# Fitting a nanobody to chitobiose phosphorylase

This site on chitobiose phosphorylase from Gammaproteobacteria poses a mixed chemical problem. Hydrophobic side chains lie beside a strand rich in arginine and lysine, so a binder must cover a greasy surface while accommodating positive charges and polar backbone groups. All structures and outcomes here are computed rather than measured, and real binding may differ.

Target sequence: MILGVRPEMDGLIVDPCIPRDWPEFKVRRKFRGATYHIQVRNPNGVSKGVLEMRLNGDVIEGNKLPVRTQGEHQVEVILG

Starting nanobody: EVQLVESGGGLVQAGGSLRLSCVASGIDLGSELMAWYRQPPGNERDWVATIVGRYTDYADSVKGRFTVSRDNAKNTLYLQMNSLEPEDTATYYCWDYEYDIWGQGTLVTVSS

Residues are numbered sequentially along each chain, without an antibody numbering scheme. Every change is made to the working design, the best nanobody so far, whose binding loops are CDR1, CDR2 and CDR3.

## Design 1

Tyr55 to Gly and Asp57 to Tyr alter CDR2 residues that together cover target Met1, Pro19, Trp22 and Pro23. Asp100 to Gly replaces the CDR3 salt-bridge partner of target Arg29. Does this design gain or lose affinity?

Prediction: It loses a great deal, and no reliable binding arrangement emerges. The glycines may sacrifice contacts and loosen the loops, but the three effects cannot be separated.

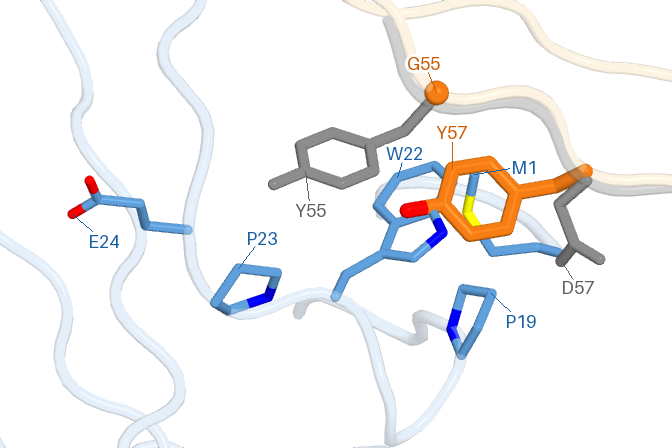
Asp57 to Tyr and Tyr55 to Gly, overlaid on the earlier pose, with old side chains gray, new ones orange and target Met1, Pro19, Trp22 and Pro23 blue. In every panel, a dashed line is a polar contact in that particular model; some don't hold up in repeat predictions, and the text doesn't count them.

## Design 2

In CDR3, Tyr99 rests against target Lys30. What consequence does Tyr99 to Arg have for binding?

Prediction: Binding becomes much weaker, and the nanobody's placement is uncertain. An aromatic ring can lie along lysine's hydrocarbon stem, whereas arginine probably brings unwelcome charge to an already positive strand.

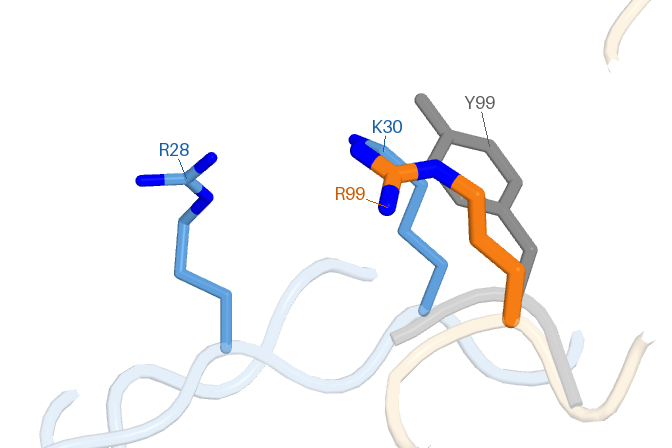
Tyr99 to Arg, overlaid on the earlier pose beside target Arg28 and Lys30.

## Design 3

Leu33 in CDR1 touches target Leu3 and Val27. How does Leu33 to Ala fare against the working design?

Prediction: It fares far worse, with no dependable model of the complex. In these surroundings, a methyl group may leave too much of the hydrophobic patch uncovered.

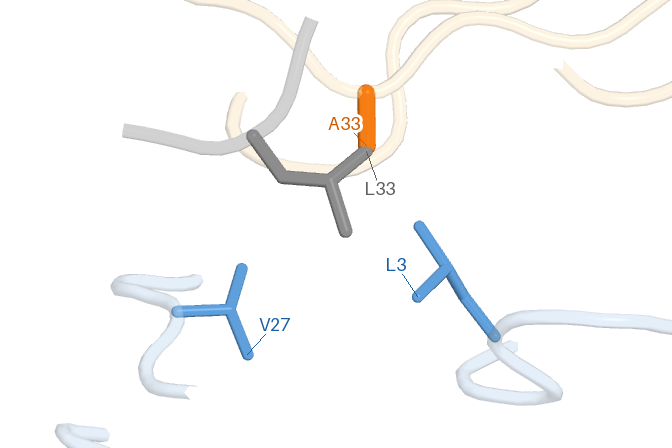
Leu33 to Ala, with target Leu3 and Val27.

## Design 4

The binder's Glu32 forms a salt bridge with target Arg28 and hydrogen-bonds to its backbone. Thr50 meets target Met1, and Tyr55 meets target Trp22 and Pro23. Do Glu32 to Asp, Thr50 to Asp and Tyr55 to Arg hurt binding?

Prediction: Yes, badly, leaving no trustworthy contacts to inspect. The shorter acid may reach its partner poorly, and the new charges may suit their hydrophobic neighbours badly.

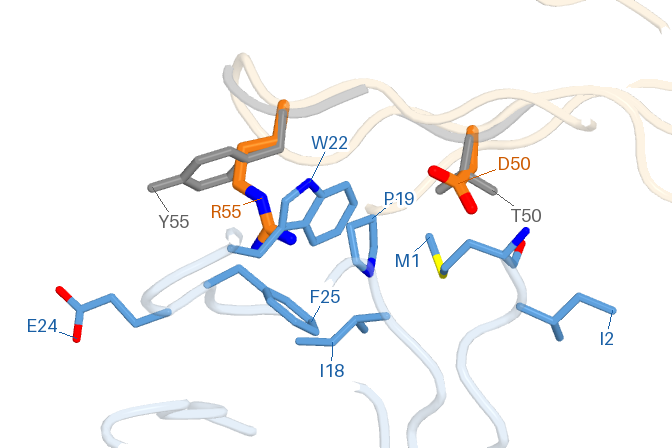
Tyr55 to Arg and Thr50 to Asp, overlaid on the earlier pose near target Met1 and Trp22.

## Design 5

Glu32 to Trp and Leu33 to Phe put rings in CDR1, which faces target Arg28, Leu3 and Val27. Tyr97 to Asn replaces a CDR3 ring touching those same residues, plus target Val5 and Arg29. Is affinity gained or lost?

Prediction: Much is lost, and the binding geometry is unresolved. Crowding in CDR1 and removal of its salt bridge are plausible causes.

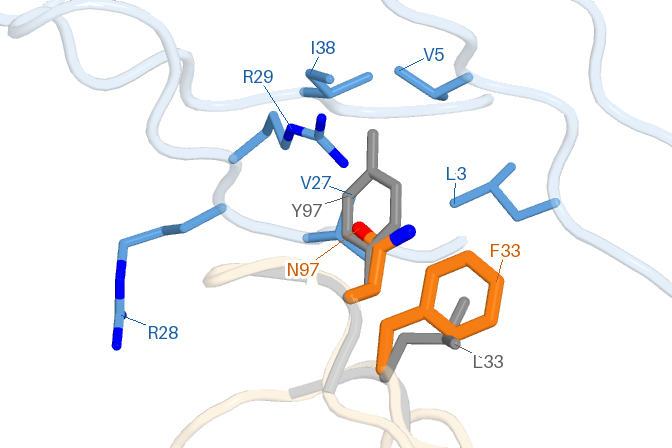
Tyr97 to Asn and Leu33 to Phe, overlaid on the earlier pose near target Leu3, Val5 and Val27.

## Design 6

Leu33 to Tyr enlarges the residue facing target Leu3 and Val27. Tyr55 to Trp and Asp57 to Trp enlarge two that flank target Trp22. What happens to binding?

Prediction: It becomes much weaker. Tyr33 hydrogen-bonds to the target backbone at Ile2 and Leu3, Trp55 keeps the old contacts, and Trp57 reaches target Ile2, Cys17 and Ile18. However, Glu32 loses its hold on target Arg28, suggesting that the added bulk disturbs the fit elsewhere.

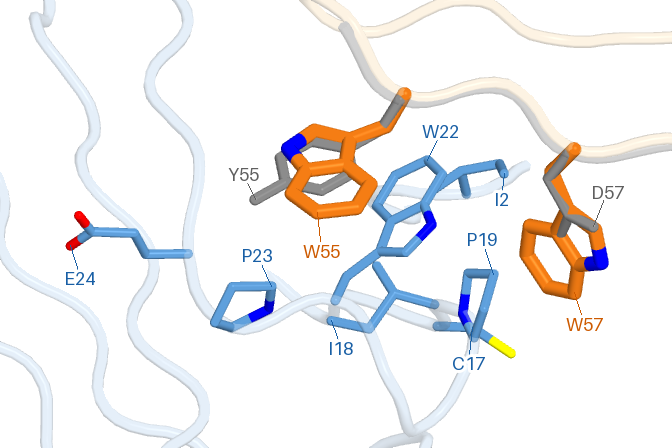
Asp57 to Trp and Tyr55 to Trp, with target Cys17, Ile18, Pro19 and Trp22.

## Design 7

The binder's Thr56 grazes target Trp22, while Tyr99 and Asp100 engage target Lys30 and Arg29. How does a design with Thr56 to Arg, Tyr99 to Phe and Asp100 to Glu compare?

Prediction: It fares far worse and cannot be placed reliably. The added positive charge, the missing hydroxyl or the longer acid could each contribute.

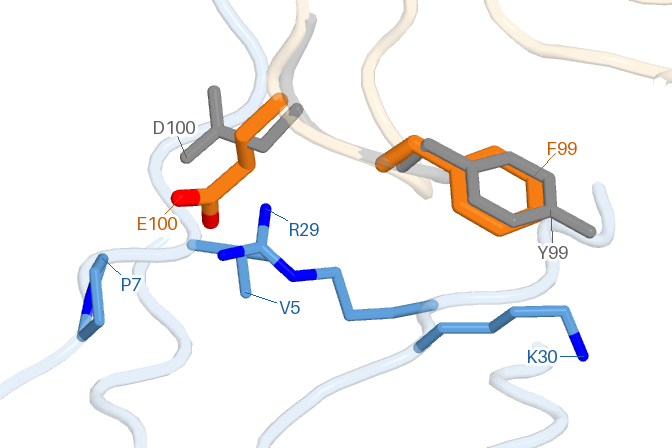
Asp100 to Glu and Tyr99 to Phe, overlaid on the earlier pose beside target Arg29 and Lys30.

## Design 8

Glu32 to Arg reverses the charge paired with target Arg28. Gly53 to Gln and Arg54 to Lys alter CDR2 residues with no consistent target contact. Does this hurt binding?

Prediction: No, binding is essentially unchanged, and the working design stays. Arg32 sits near the like-charged target Arg28, while Gln53 touches target Phe25 and hydrogen-bonds to the backbone of Lys26. These new contacts may offset the repulsion.

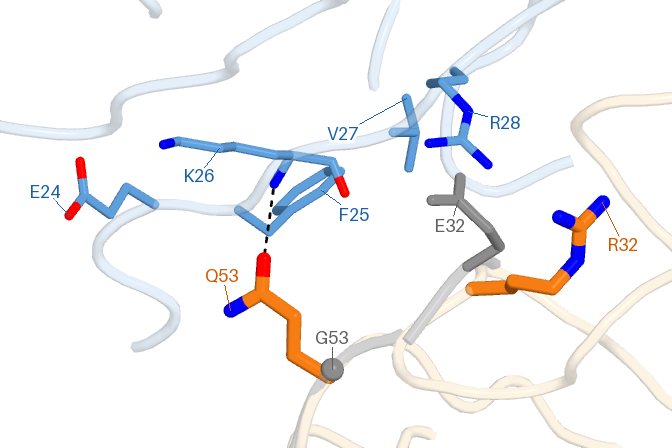
Glu32 to Arg and Gly53 to Gln, with target Phe25, Lys26 and Arg28.

## Design 9

Thr56 to Ser trims a residue skimming target Trp22, and Tyr97 to Trp expands the ring over target Leu3, Val5 and Val27. Glu98 to Thr replaces an acid that pairs with target Arg28 and lies against Lys30. Does affinity rise or fall?

Prediction: It falls sharply. Trp97 reaches target Ile38 and Thr98 keeps the backbone hydrogen bond with target Lys30, but position 98 loses its salt bridge and Glu32 loses some contact with target Arg28. Extra packing apparently cannot compensate.

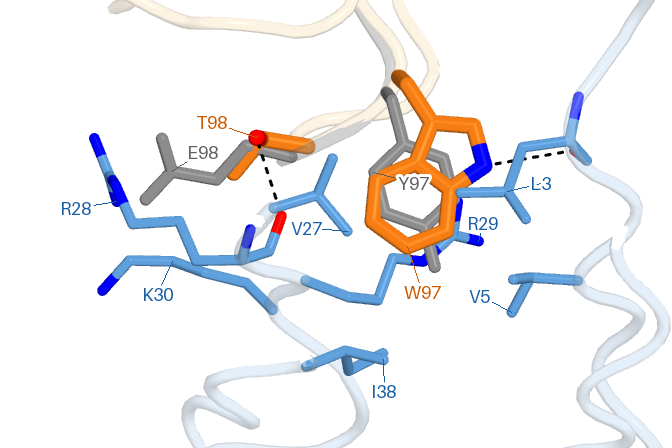
Tyr97 to Trp and Glu98 to Thr, with target Leu3, Arg28, Lys30 and Ile38.

## Design 10

The binder's Thr56 only brushes target Trp22. What does Thr56 to Ile alone do to binding?

Prediction: Binding stays about the same, and the change is not kept. Ile56 remains peripheral, which probably explains the tolerance, although Leu33 loses contact with target Leu3.

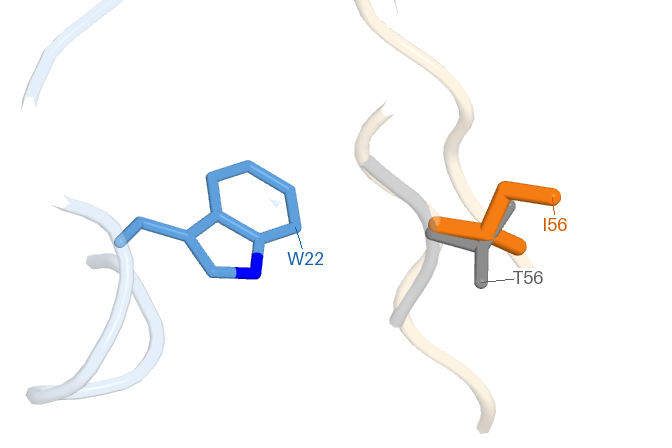
Thr56 to Ile, with target Trp22.

## Design 11

Gly53 to Gln and Arg54 to Lys, at positions without lasting target contacts, now accompany Asp57 to Ala. That aspartate lies against target Met1, Pro19 and Trp22. How does this combination fare?

Prediction: It fares better and becomes the working design. Gln53 again meets target Phe25 and the Lys26 backbone, Tyr55 also reaches that phenylalanine, and Lys54 remains unengaged. Ala57 still touches target Pro19 and Trp22. Both the new hydrogen bond and the removal of charge from a nonpolar patch may help.

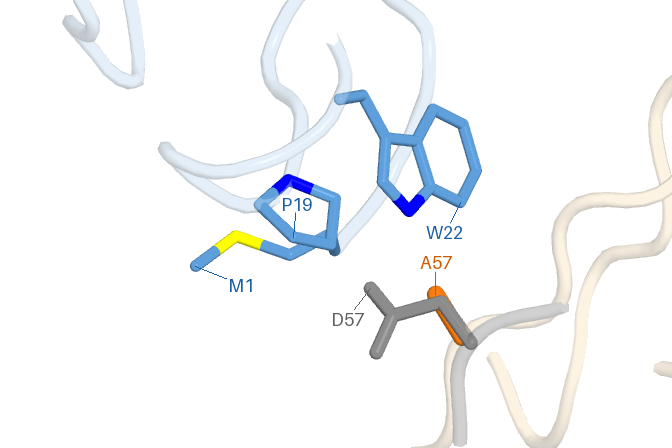
Asp57 to Ala, with target Met1, Pro19 and Trp22.

## Design 12

The binder's Leu33 touches target Leu3 and Val27, Thr56 grazes target Trp22, and Tyr97 now covers target Val5, Val27, Arg28 and Arg29. Do Leu33 to Ala, Thr56 to Ile and Tyr97 to Ala hurt binding?

Prediction: No, they help, and all three are carried forward. Ala33 retains target Val27, Ile56 and Ala97 make only glancing contacts, and Gln53 adds packing against target Lys26. The contacts do not readily explain the gain. Since Ala33 alone is very costly in Design 3, its effect seems to depend on the surrounding changes, which may let the loops settle differently.

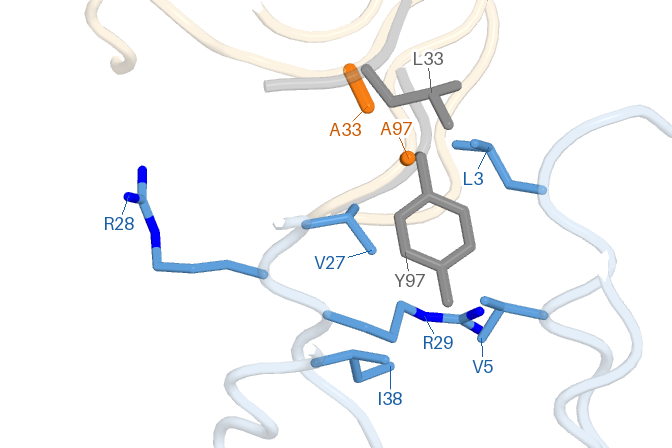
Tyr97 to Ala and Leu33 to Ala, with target Leu3, Val5, Val27 and Arg29.

## Design 13

The binder's Gln53 lies against target Phe25 and Lys26, hydrogen-bonding to the latter's backbone. Does Gln53 to Asn gain or lose affinity?

Prediction: Neither; affinity is about the same, and Gln53 stays. Asparagine makes the same contacts, so either amide seems able to reach the strand.

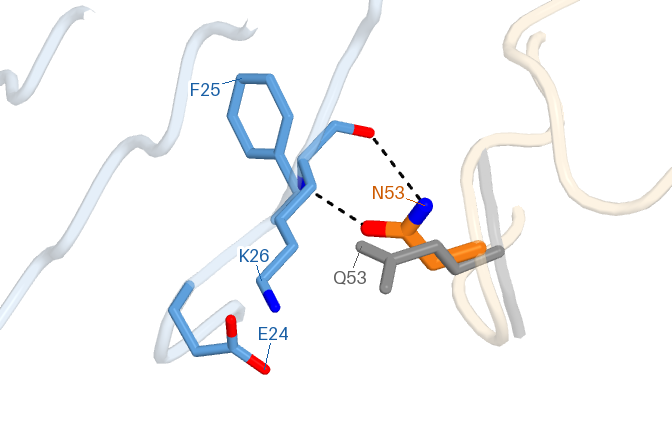
Gln53 to Asn, with target Glu24, Phe25 and Lys26.

## Design 14

The binder's Tyr55 covers target Trp22, Pro23 and Phe25. In CDR3, Trp95 skims target Leu3 and Tyr99 meets target Lys30. What follows from Tyr55 to Phe, Trp95 to Tyr and Tyr99 to His?

Prediction: Binding becomes much weaker. Phe55 and His99 keep the same partners and Tyr95 brushes target Arg29, but Glu98 loses a salt bridge that it makes with target Lys30 in the working design. That loss may contribute, though it cannot be traced to one change.

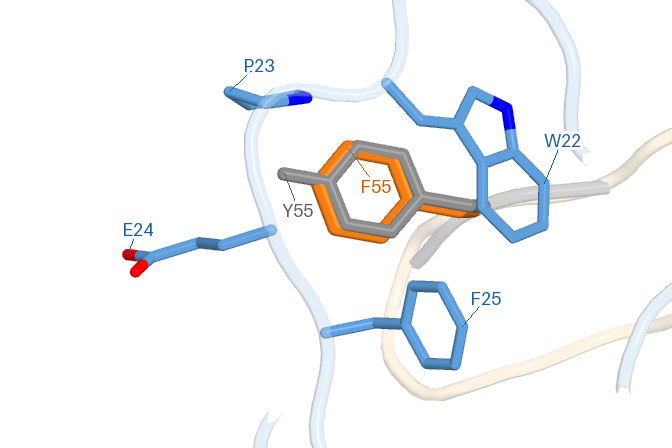
Tyr55 to Phe, with target Trp22, Pro23 and Phe25.

## Design 15

Gly30 in CDR1 has no regular contact with the target. How does Gly30 to Ser compare with the working design?

Prediction: It fares better and is kept. Ser30 makes no consistent contact either, but neighbouring Ser31 gains a hydrogen bond to target Arg28. Replacing flexible glycine may steady the loop in a useful shape.

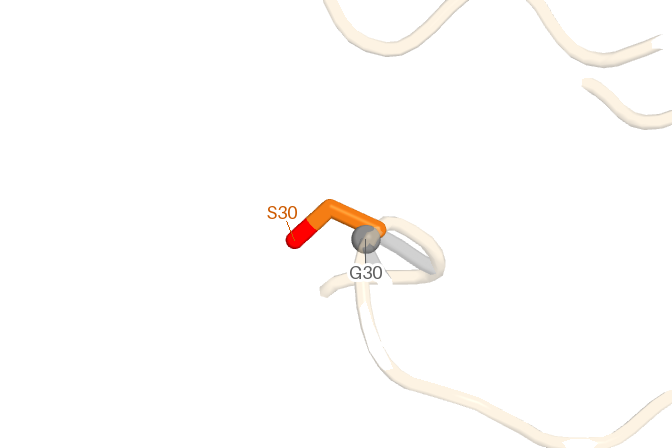
Gly30 to Ser, with no target residue near enough to draw.

## Design 16

The binder's Thr50 now touches target Ile2, while Tyr99 and Asp100 hold target Lys30 and Arg29. Do Thr50 to Val, Tyr99 to Phe and Asp100 to Arg hurt binding?

Prediction: Yes, severely, and the nanobody sits differently. Val50 meets target Trp22, Phe99 has no stable partner, and Arg100 grazes target Cys17. Repulsion between Arg100 and target Arg29 could drive the rearrangement.

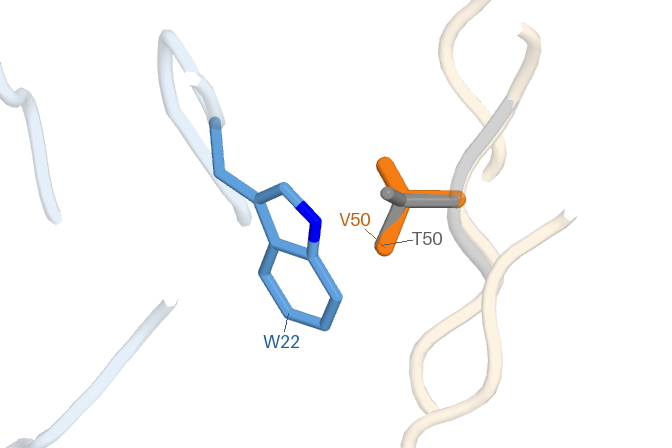
Thr50 to Val near target Trp22, with the earlier binder overlaid on the new pose.

## Design 17

Ile56 to Met alters the residue skimming target Trp22. Tyr99 to Met and Asp100 to Val replace the ring against target Lys30 and the acid paired with target Arg29. Is affinity gained or lost?

Prediction: A great deal is lost. All three residues keep their neighbours, but valine cannot form the salt bridge. Simple contact probably cannot replace the acid's charge or the ring's flat face.

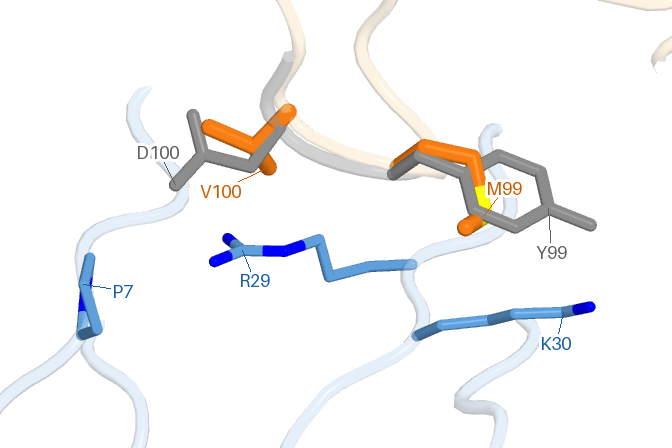
Asp100 to Val and Tyr99 to Met, with target Pro7, Arg29 and Lys30.

## Design 18

Val52 in CDR2 nestles against target Trp22 and Phe25. Glu98 forms salt bridges with target Arg28 and Lys30, and Asp100 with target Arg29. How do Val52 to Phe, Glu98 to Tyr and Asp100 to Asn affect binding?

Prediction: It becomes much weaker, with no convincing arrangement of the complex. Removing both acids likely reduces attraction to the basic strand, and phenylalanine may crowd the aromatic patch.

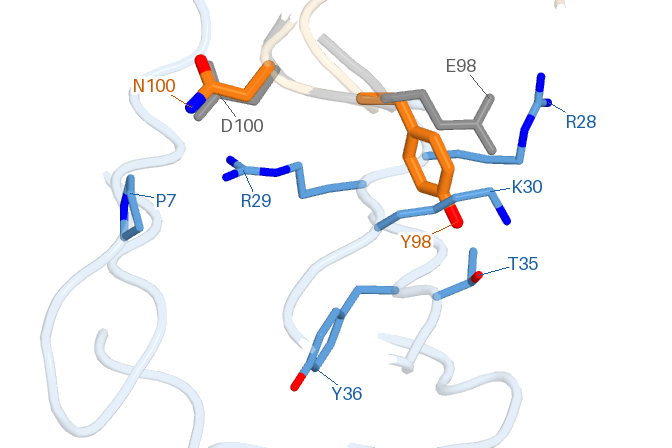
Glu98 to Tyr and Asp100 to Asn, overlaid on the earlier pose beside target Arg28, Arg29 and Lys30.

## What this target wants from a binder

Design 15 is the best overall and is predicted to bind far better than the start. It carries Gly30 to Ser, Leu33 to Ala, Gly53 to Gln, Arg54 to Lys, Thr56 to Ile, Asp57 to Ala and Tyr97 to Ala.

Final nanobody: EVQLVESGGGLVQAGGSLRLSCVASGIDLSSEAMAWYRQPPGNERDWVATIVQKYIAYADSVKGRFTVSRDNAKNTLYLQMNSLEPEDTATYYCWDAEYDIWGQGTLVTVSS

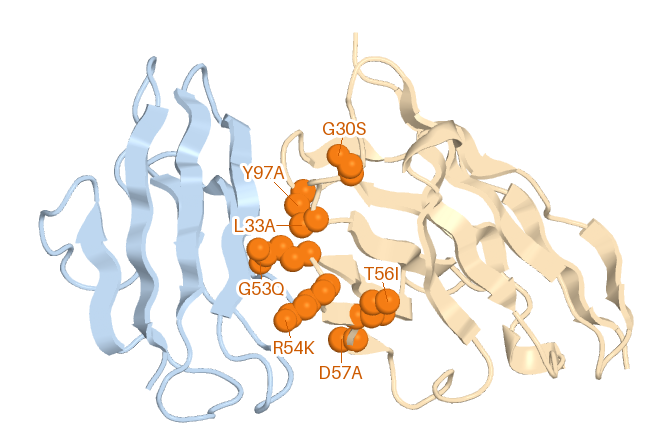
The final complex, with the target pale blue, the binder pale orange and side chains that differ from the start as orange spheres.

Along the basic strand, the predictions favor acids: Glu32 facing target Arg28, Glu98 pairing with target Arg28 and Lys30, and Asp100 facing target Arg29. They also favor Tyr99 against target Lys30, and Ser30, which may position Ser31 for hydrogen bonding.

Around target Pro19, Trp22, Pro23 and Phe25, they favor uncharged packing from the binder's Val52, Tyr55 and Ala57, with an amide at position 53 to bond to the target backbone. The binder's Trp47 and Thr50 cover target Ile2, and Trp95 meets target Leu3. Alanines at binder positions 33 and 97 are favored as part of a combination, while position 56 accepts threonine or isoleucine.

The predictions argue against arginine at binder position 99 and against shrinking Leu33 alone in the starting design. Every design replacing Tyr55, Glu98 or Asp100 also fares far worse, though always with other changes present. Overall, they favor preserving the CDR3 charge pairs over adding bulk for extra contact.